# Shaping a nanobody to the strand and helices of a YebG family protein

A site that combines a β-strand with helices sets a binder two chemical tasks. Pairing with a strand requires closely aligned backbone hydrogen bonds, while covering helices requires side chains suited to a mixture of apolar, amide and charged groups. The target here, a YebG family protein from Gammaproteobacteria, presented both to a nanobody. All structures and judgements of binding were computational predictions, untested by experiment.

Target sequence: MAVEVQYRVVRNGIEKMTFTNKKEADAYDRLLDLAEHIETVLEQAPVSLNEQDREALALFLAQHQAELSGPKKTPARKAAKTAPEAAKAVA

Starting nanobody: EVQLVESGGGLVQPGGSLTLSCAASGFTVSSYDTAWYRQAPGKKRELVAYISSSGSLGYMKSVKGRFTISRDNAKNSVYLQMNSLRAEDTAVYYCAAEDIDTKRMYWGQGTLVTVSS

The two are predicted to dock like this:
Amino acid sequence: MAVEVQYRVVRNGIEKMTFTNKKEADAYDRLLDLAEHIETVLEQAPVSLNEQDREALALFLAQHQAELSGPKKTPARKAAKTAPEAAKAVA
Amino acid sequence: EVQLVESGGGLVQPGGSLTLSCAASGFTVSSYDTAWYRQAPGKKRELVAYISSSGSLGYMKSVKGRFTISRDNAKNSVYLQMNSLRAEDTAVYYCAAEDIDTKRMYWGQGTLVTVSS
């Protein structure tokens, strides 16, 4: 028998997820915080969004936050063999 | 191009089992954090199971002990073994991957799982 450590992410008294790594649990908790914040900002958007779509959009934006801070110029559409991986030069 | 393709969804009886597959192309799954999400009609999308690039795991409370996420690096694929299925597990299941360096997030098209008696 081995000792196992688990990190539970609890929001408003409700357990959402259990992770085996604390940094990943903390990152998920921060993601949910960001999504809640974005949702409040979206209440002021100049488009009509029902509550369900606002929540979904907020979570989507939070999940894609790395893509929001600075658009990279996108080259012309390429074949799938030009993958965005660190080990290979990007044309 | 980075692509994720889910398969294995279908109709199953309560108590039954299914295995979902997520085939990755354009990247190596071991260089990404991957997860399964699900979305039931009228509900928000929720994280179900998670496996990091280093193999650390995460599970939603209601599926822990019933679902198992795994990765097969040789097949460049991620799997979700779903056992003891319940009606509440009915949803479209999405595979997602996050690049550990850039933090870019990619999604598959989804595969429908229906648990109905």

Residues are numbered sequentially along each chain, without an antibody numbering scheme. In the starting model, CDR2 residues L57 and Y59 paired with the backbone of target T20 and T18, while Y50 lay against target F19 and E24. In CDR3, R104 formed a salt bridge with target E67, and framework W107 met target Q63 and H64. Each round applied script-chosen substitutions to the current lead, the best design up to that point.

## 1. G58V, Y59H, T102W and M105K

Combining G58V and Y59H in CDR2 with T102W and M105K in CDR3 gave a far poorer predicted binder. Binder G58 had skimmed target M17, T18 and F19, beside the backbone bond made by Y59. T102 had grazed target A66, and M105 target Q63, H64 and E67. The variant could not be placed reliably, so its contacts were unknown and no single substitution could be blamed. The starting design remained the lead.

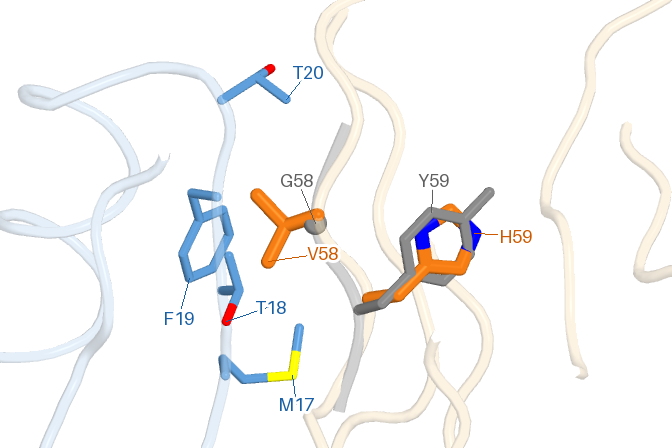
G58V and Y59H beside target M17, T18, F19 and T20, with old side chains gray, new ones orange and target residues blue. Here and below, any dashes link polar atoms that lie close in one sampled model; only those that persist from model to model count as bonds in the text.

## 2. T102Y

With T102Y alone in CDR3, the nanobody was a comparable predicted binder, and the lead was unchanged. Where threonine had only brushed target A66, tyrosine rested against helical residues A27, Y28 and L31 in a shifted pose. Binder K103 gained contact with target Q65 and a backbone hydrogen bond to A66, and binder M105 settled against target Q63. Why these additions brought no advantage was unclear.

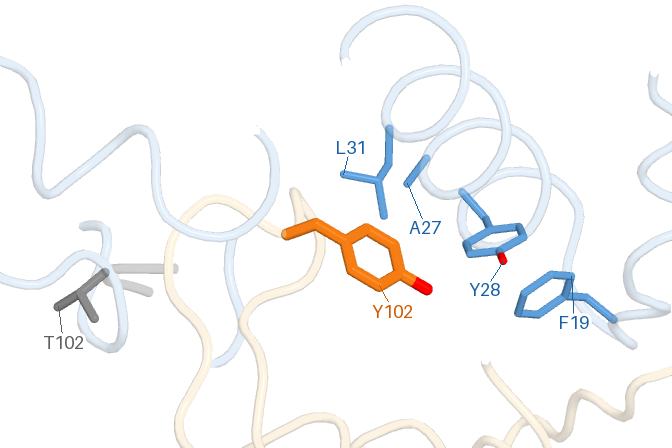
T102Y with target F19, A27, Y28 and L31.

## 3. S54G, S56G, D99N and T102Y

S54G and S56G in CDR2, together with D99N and T102Y in CDR3, produced a better predicted binder, and all four were carried forward. The pose shifted, and Y102 again covered target A27, Y28 and L31. Binder I100 now met target E24, K103 bonded to the backbone of target A66, and M105 leaned on target Q63.

Positions 54 and 99 had no steady target contact before or after, and position 56 stayed at the fringe near target T20 and E24. Since tyrosine alone had not sufficed, one or more of its companions presumably helped, perhaps by altering loop flexibility or charge.

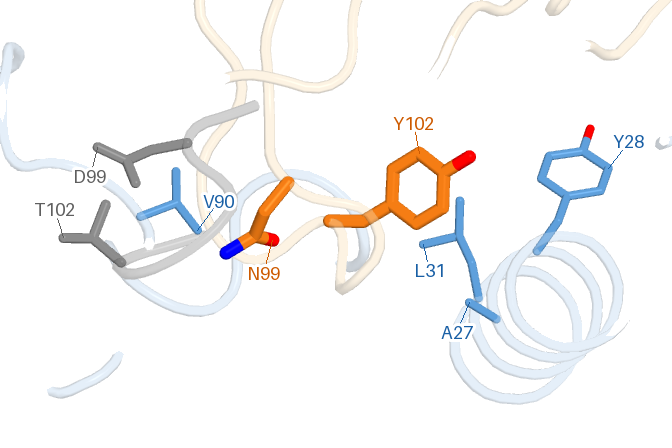
T102Y and D99N with target A27, Y28, L31 and V90.

## 4. G58L

G58L in CDR2 turned the current lead into a far poorer predicted binder and was discarded. Glycine had lightly touched target M17, T18 and F19, whereas the leucine variant had no dependable pose. Position 58 lay between the two strand-pairing residues, where a side chain probably kept the backbones apart.

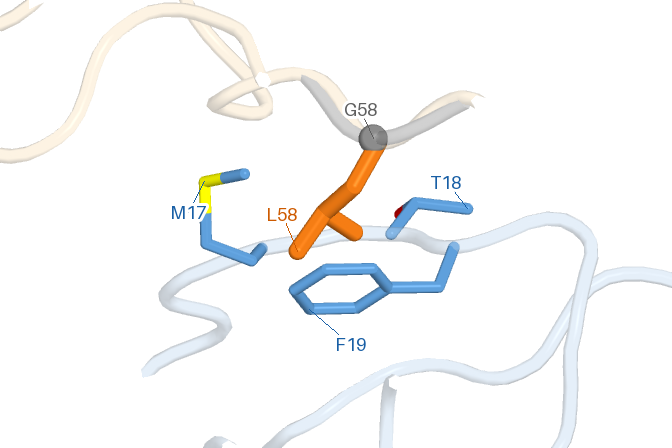
G58L beside target M17, T18 and F19.

## 5. Y102I

A poorer predicted binder resulted from Y102I in CDR3, so tyrosine was kept. Isoleucine left target A27, Y28 and L31 and merely grazed A66. As the pose moved, binder I100 lost target E24 and binder K103 lost its backbone bond to target A66. Hydrophobicity alone seemed insufficient, perhaps because a short, branched side chain lacked the reach and flat face of the ring.

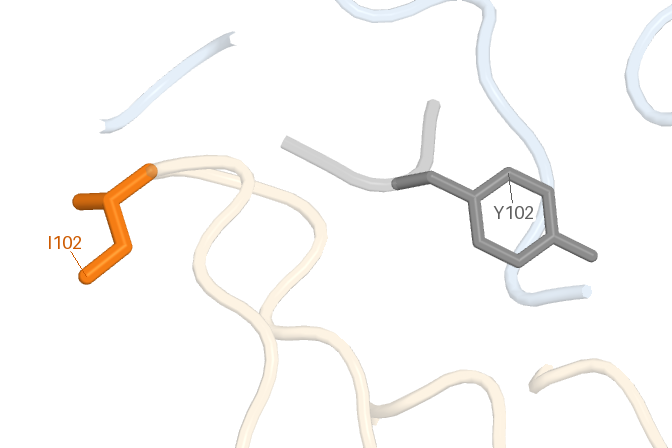
Y102I in the binder.

## 6. K103T

The neighbouring CDR3 substitution K103T made a poorer predicted binder and was not retained. The backbone bond to target A66 gave way to glancing contact with A66 and E67. In the shifted pose, binder Y102 lost target Y28 and L31, and binder I100 lost target E24. Although the bond belonged to the main chain, β-branched threonine may have favored a loop conformation unable to make it.

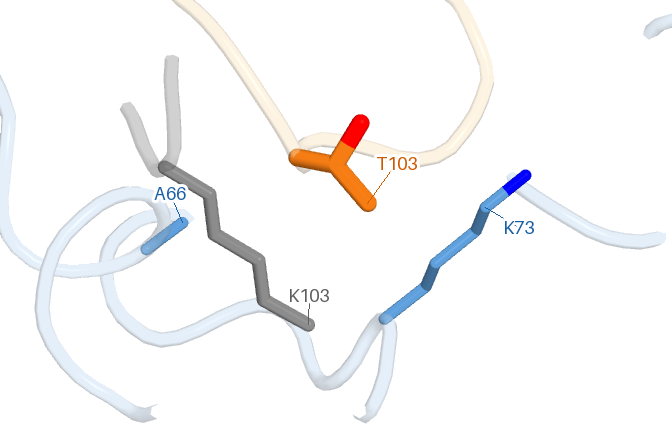
K103T with target A66 and K73.

## 7. G58F

The G58F variant was a far poorer predicted binder than the current lead, which kept its glycine. Light contact between this CDR2 position and target M17, T18 and F19 was replaced by an uncertain placement of the whole nanobody. Even next to apolar target residues, an aromatic ring apparently fitted no better than leucine, consistent with a lack of room.

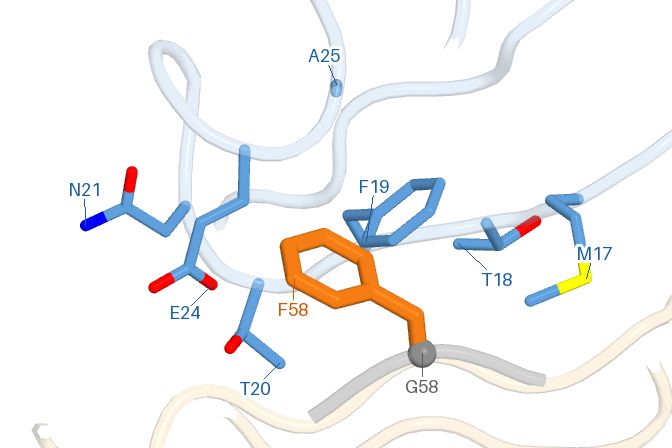
G58F with target M17 through N21, E24 and A25.

## 8. M105A

Shortening a CDR3 side chain through M105A yielded a far poorer predicted binder, and methionine stayed. It had rested against target Q63, while the alanine variant gave no trustworthy pose. The long, flexible thioether plausibly filled space that a methyl group could not, although a role in supporting the loop was also possible.

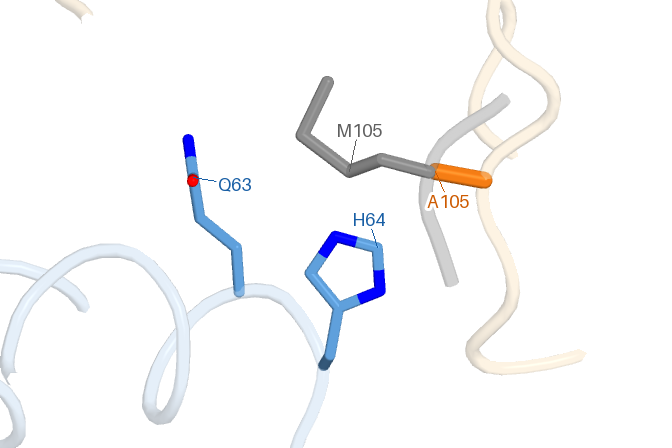
M105A beside target Q63 and H64.

## 9. I100K

I100K in CDR3 led to a poorer predicted binder and was set aside. Isoleucine had nestled against target K23, E24 and A27, but lysine found no steady partner. The pose changed, separating binder Y102 from target Y28 and L31 and breaking the bond from binder K103 to target A66. The nearby glutamate did not secure a salt bridge, possibly because target K23 opposed another positive charge.

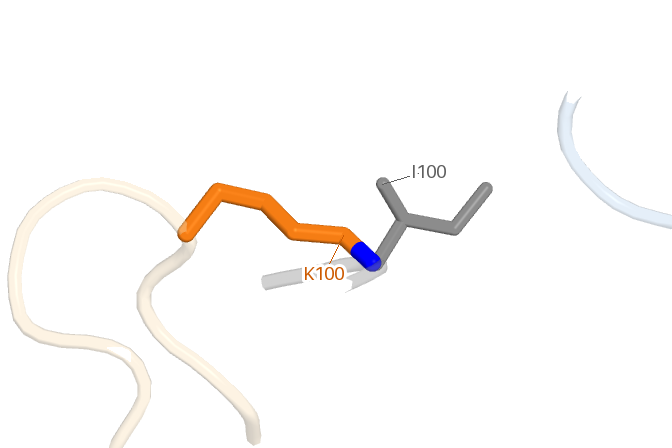
I100K in the binder.

## 10. R104Y

With R104Y in CDR3, the design became a poorer predicted binder, leaving the lead as it was. Arginine had lain along target E67 and formed a salt bridge with it, whereas tyrosine only skimmed Q63 and E67. The simplest inference was that a neutral ring could not replace the charge pair.

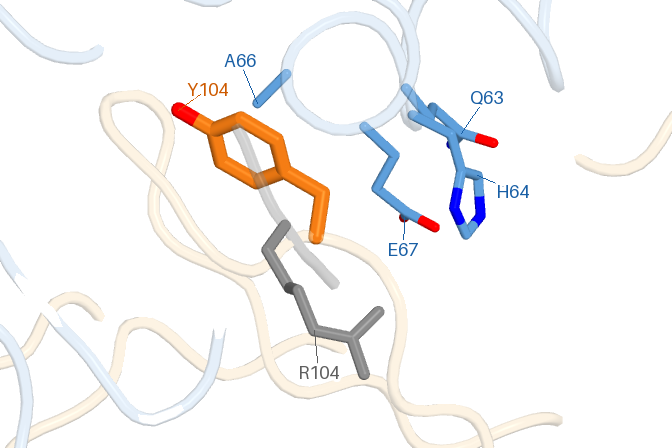
R104Y with target Q63, H64, A66 and E67.

## 11. V29A

V29A in CDR1 gave a better predicted binder, which became the current lead. Neither valine nor alanine touched the target steadily, so the contacts did not explain the gain. An indirect effect on loop packing was conceivable.

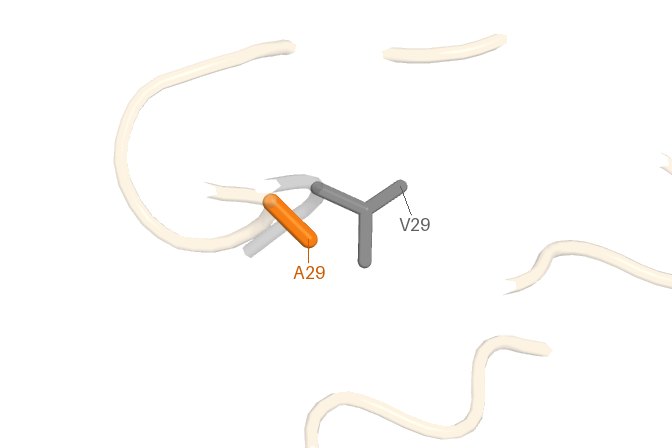
V29A in the binder.

## 12. D33N

Exchanging an acid for an amide in CDR1, D33N made a better predicted binder and was carried forward. Neither residue had steady target contact, but framework G42 recovered the backbone hydrogen bond to target Q52 seen in the starting model. Removing a negative charge may have suited a site bearing several glutamates.

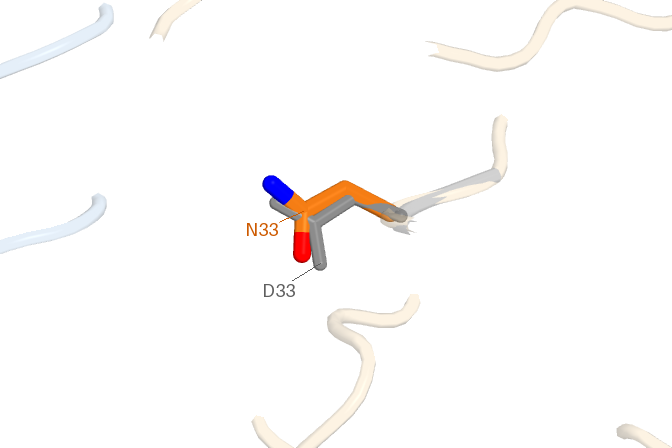
D33N in the binder.

## 13. Y102T

Restoring the original CDR3 residue through Y102T produced a poorer predicted binder, so the lead retained tyrosine. Contact with target A27, Y28 and L31 dwindled to a touch on A66, and the pose shifted. Binder D101 lost the contact with target A27 and the salt bridge to R30 that it had by then acquired, and binder K103 lost a backbone bond to target Q65. Tyrosine therefore mattered in this background, despite making little difference in the starting one.

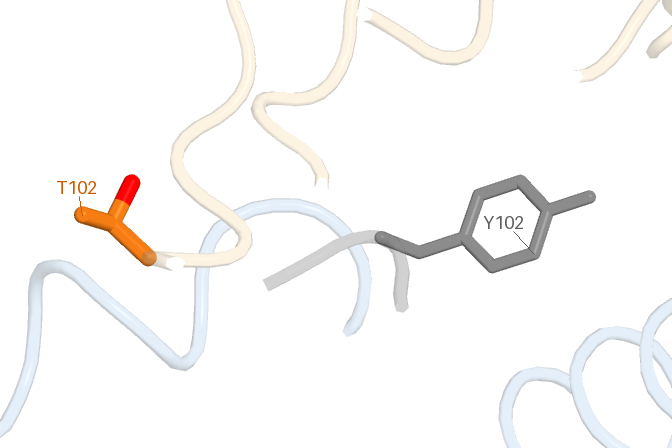
Y102T in the binder.

## 14. Y50N, G56Y, I100Y and K103N

Y50N and G56Y in CDR2, combined with I100Y and K103N in CDR3, gave a far poorer predicted binder, and none was kept. Y50 had covered target F19 and E24, but N50 scarcely reached F19. Position 56 went from skimming target T20 and E24 to resting on N21. I100, by now only grazing target A66, became a tyrosine grazing K23 and E24. N103 preserved the backbone bonds to target Q65 and A66, with its packing moving from the former to the latter.

Elsewhere, the binder lost hydrogen bonds from S52 to target E24 and from M105 to target Q63, along with the contact of D101 with target A27. New interactions of binder N33, K44 and K64 with target E24, E55 and T18, respectively, did not compensate. Loss of the Y50 ring was a plausible cause, but was not tested alone.

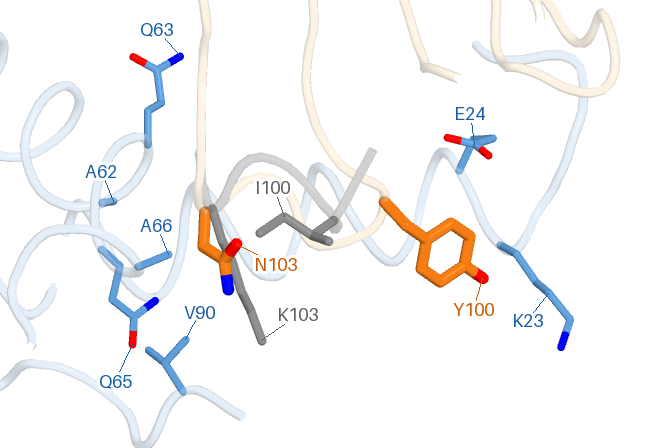
K103N and I100Y with target K23, E24, A62, Q63, Q65 and A66.

## 15. G58L

Applied to the lead now carrying A29 and N33, G58L again made a far poorer predicted binder and was dropped. Glycine had still skimmed target M17, T18 and F19, and leucine again left the pose unresolved. The CDR1 substitutions had apparently not eased this constraint on CDR2.

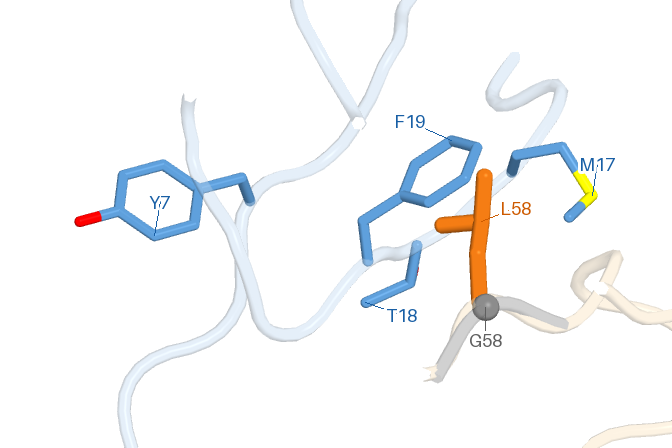
G58L with target Y7, M17, T18 and F19.

## 16. M105Q

M105Q in CDR3 resulted in a far poorer predicted binder and was not adopted. Glutamine still lay against target Q63, but the backbone bond to that residue disappeared. Binder W107 lost its contact with target Q63 and its hydrogen bond to H64, and binder D101 left target A27. A salt bridge from binder K44 to target E55 and contact between binder K64 and target T18 did not offset this. Together with M105A, the result suggested that position 105 needed both length and apolar character.

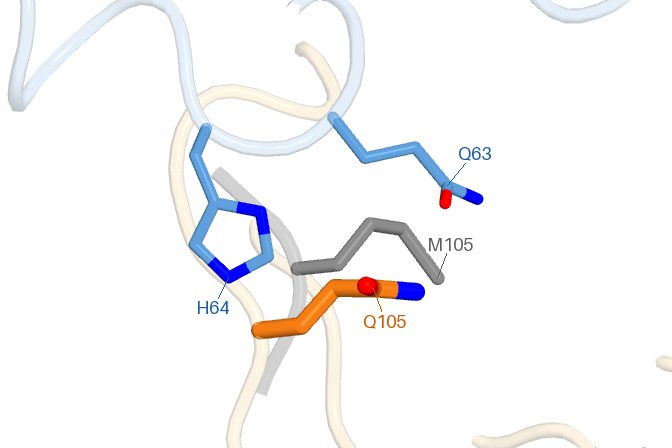
M105Q beside target Q63 and H64.

## The resulting design and what the site favored

The best design was the lead from round 12, a far better predicted binder than the start, with a confidently modelled interface. It carried V29A, D33N, S54G, S56G, D99N and T102Y.

Final nanobody: EVQLVESGGGLVQPGGSLTLSCAASGFTASSYNTAWYRQAPGKKRELVAYISSGGGLGYMKSVKGRFTISRDNAKNSVYLQMNSLRAEDTAVYYCAAENIDYKRMYWGQGTLVTVSS

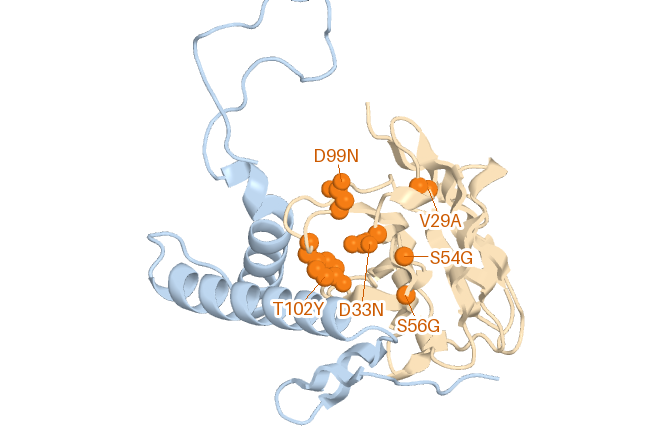
The final complex, with the target pale blue, the binder pale orange and side chains that differ from the start as orange spheres.

Along the target strand, the predictions favored backbone pairing by binder L57 and Y59, with glycine between them. The model also retained binder L47 against target M17 and Y28, Y50 against target F19 and E24, and S52 bonded to target E24, although none of these was varied alone.

On the helices, they favored an aromatic Y102 over target A27, Y28 and L31, a positive R104 opposite target E67, and a long, apolar M105 against target Q63, alongside binder W107. Lysine was preferred to threonine at binder position 103, whose backbone bonded to target Q65 and A66, while acidic D101 paired with target R30. Away from direct contact, small A29 and neutral N33 were favored in CDR1. The predictions argued against bulk at binder position 58, lysine at 100, β-branched residues at 102 or 103, loss of the charge at 104, and a short or polar side chain at 105.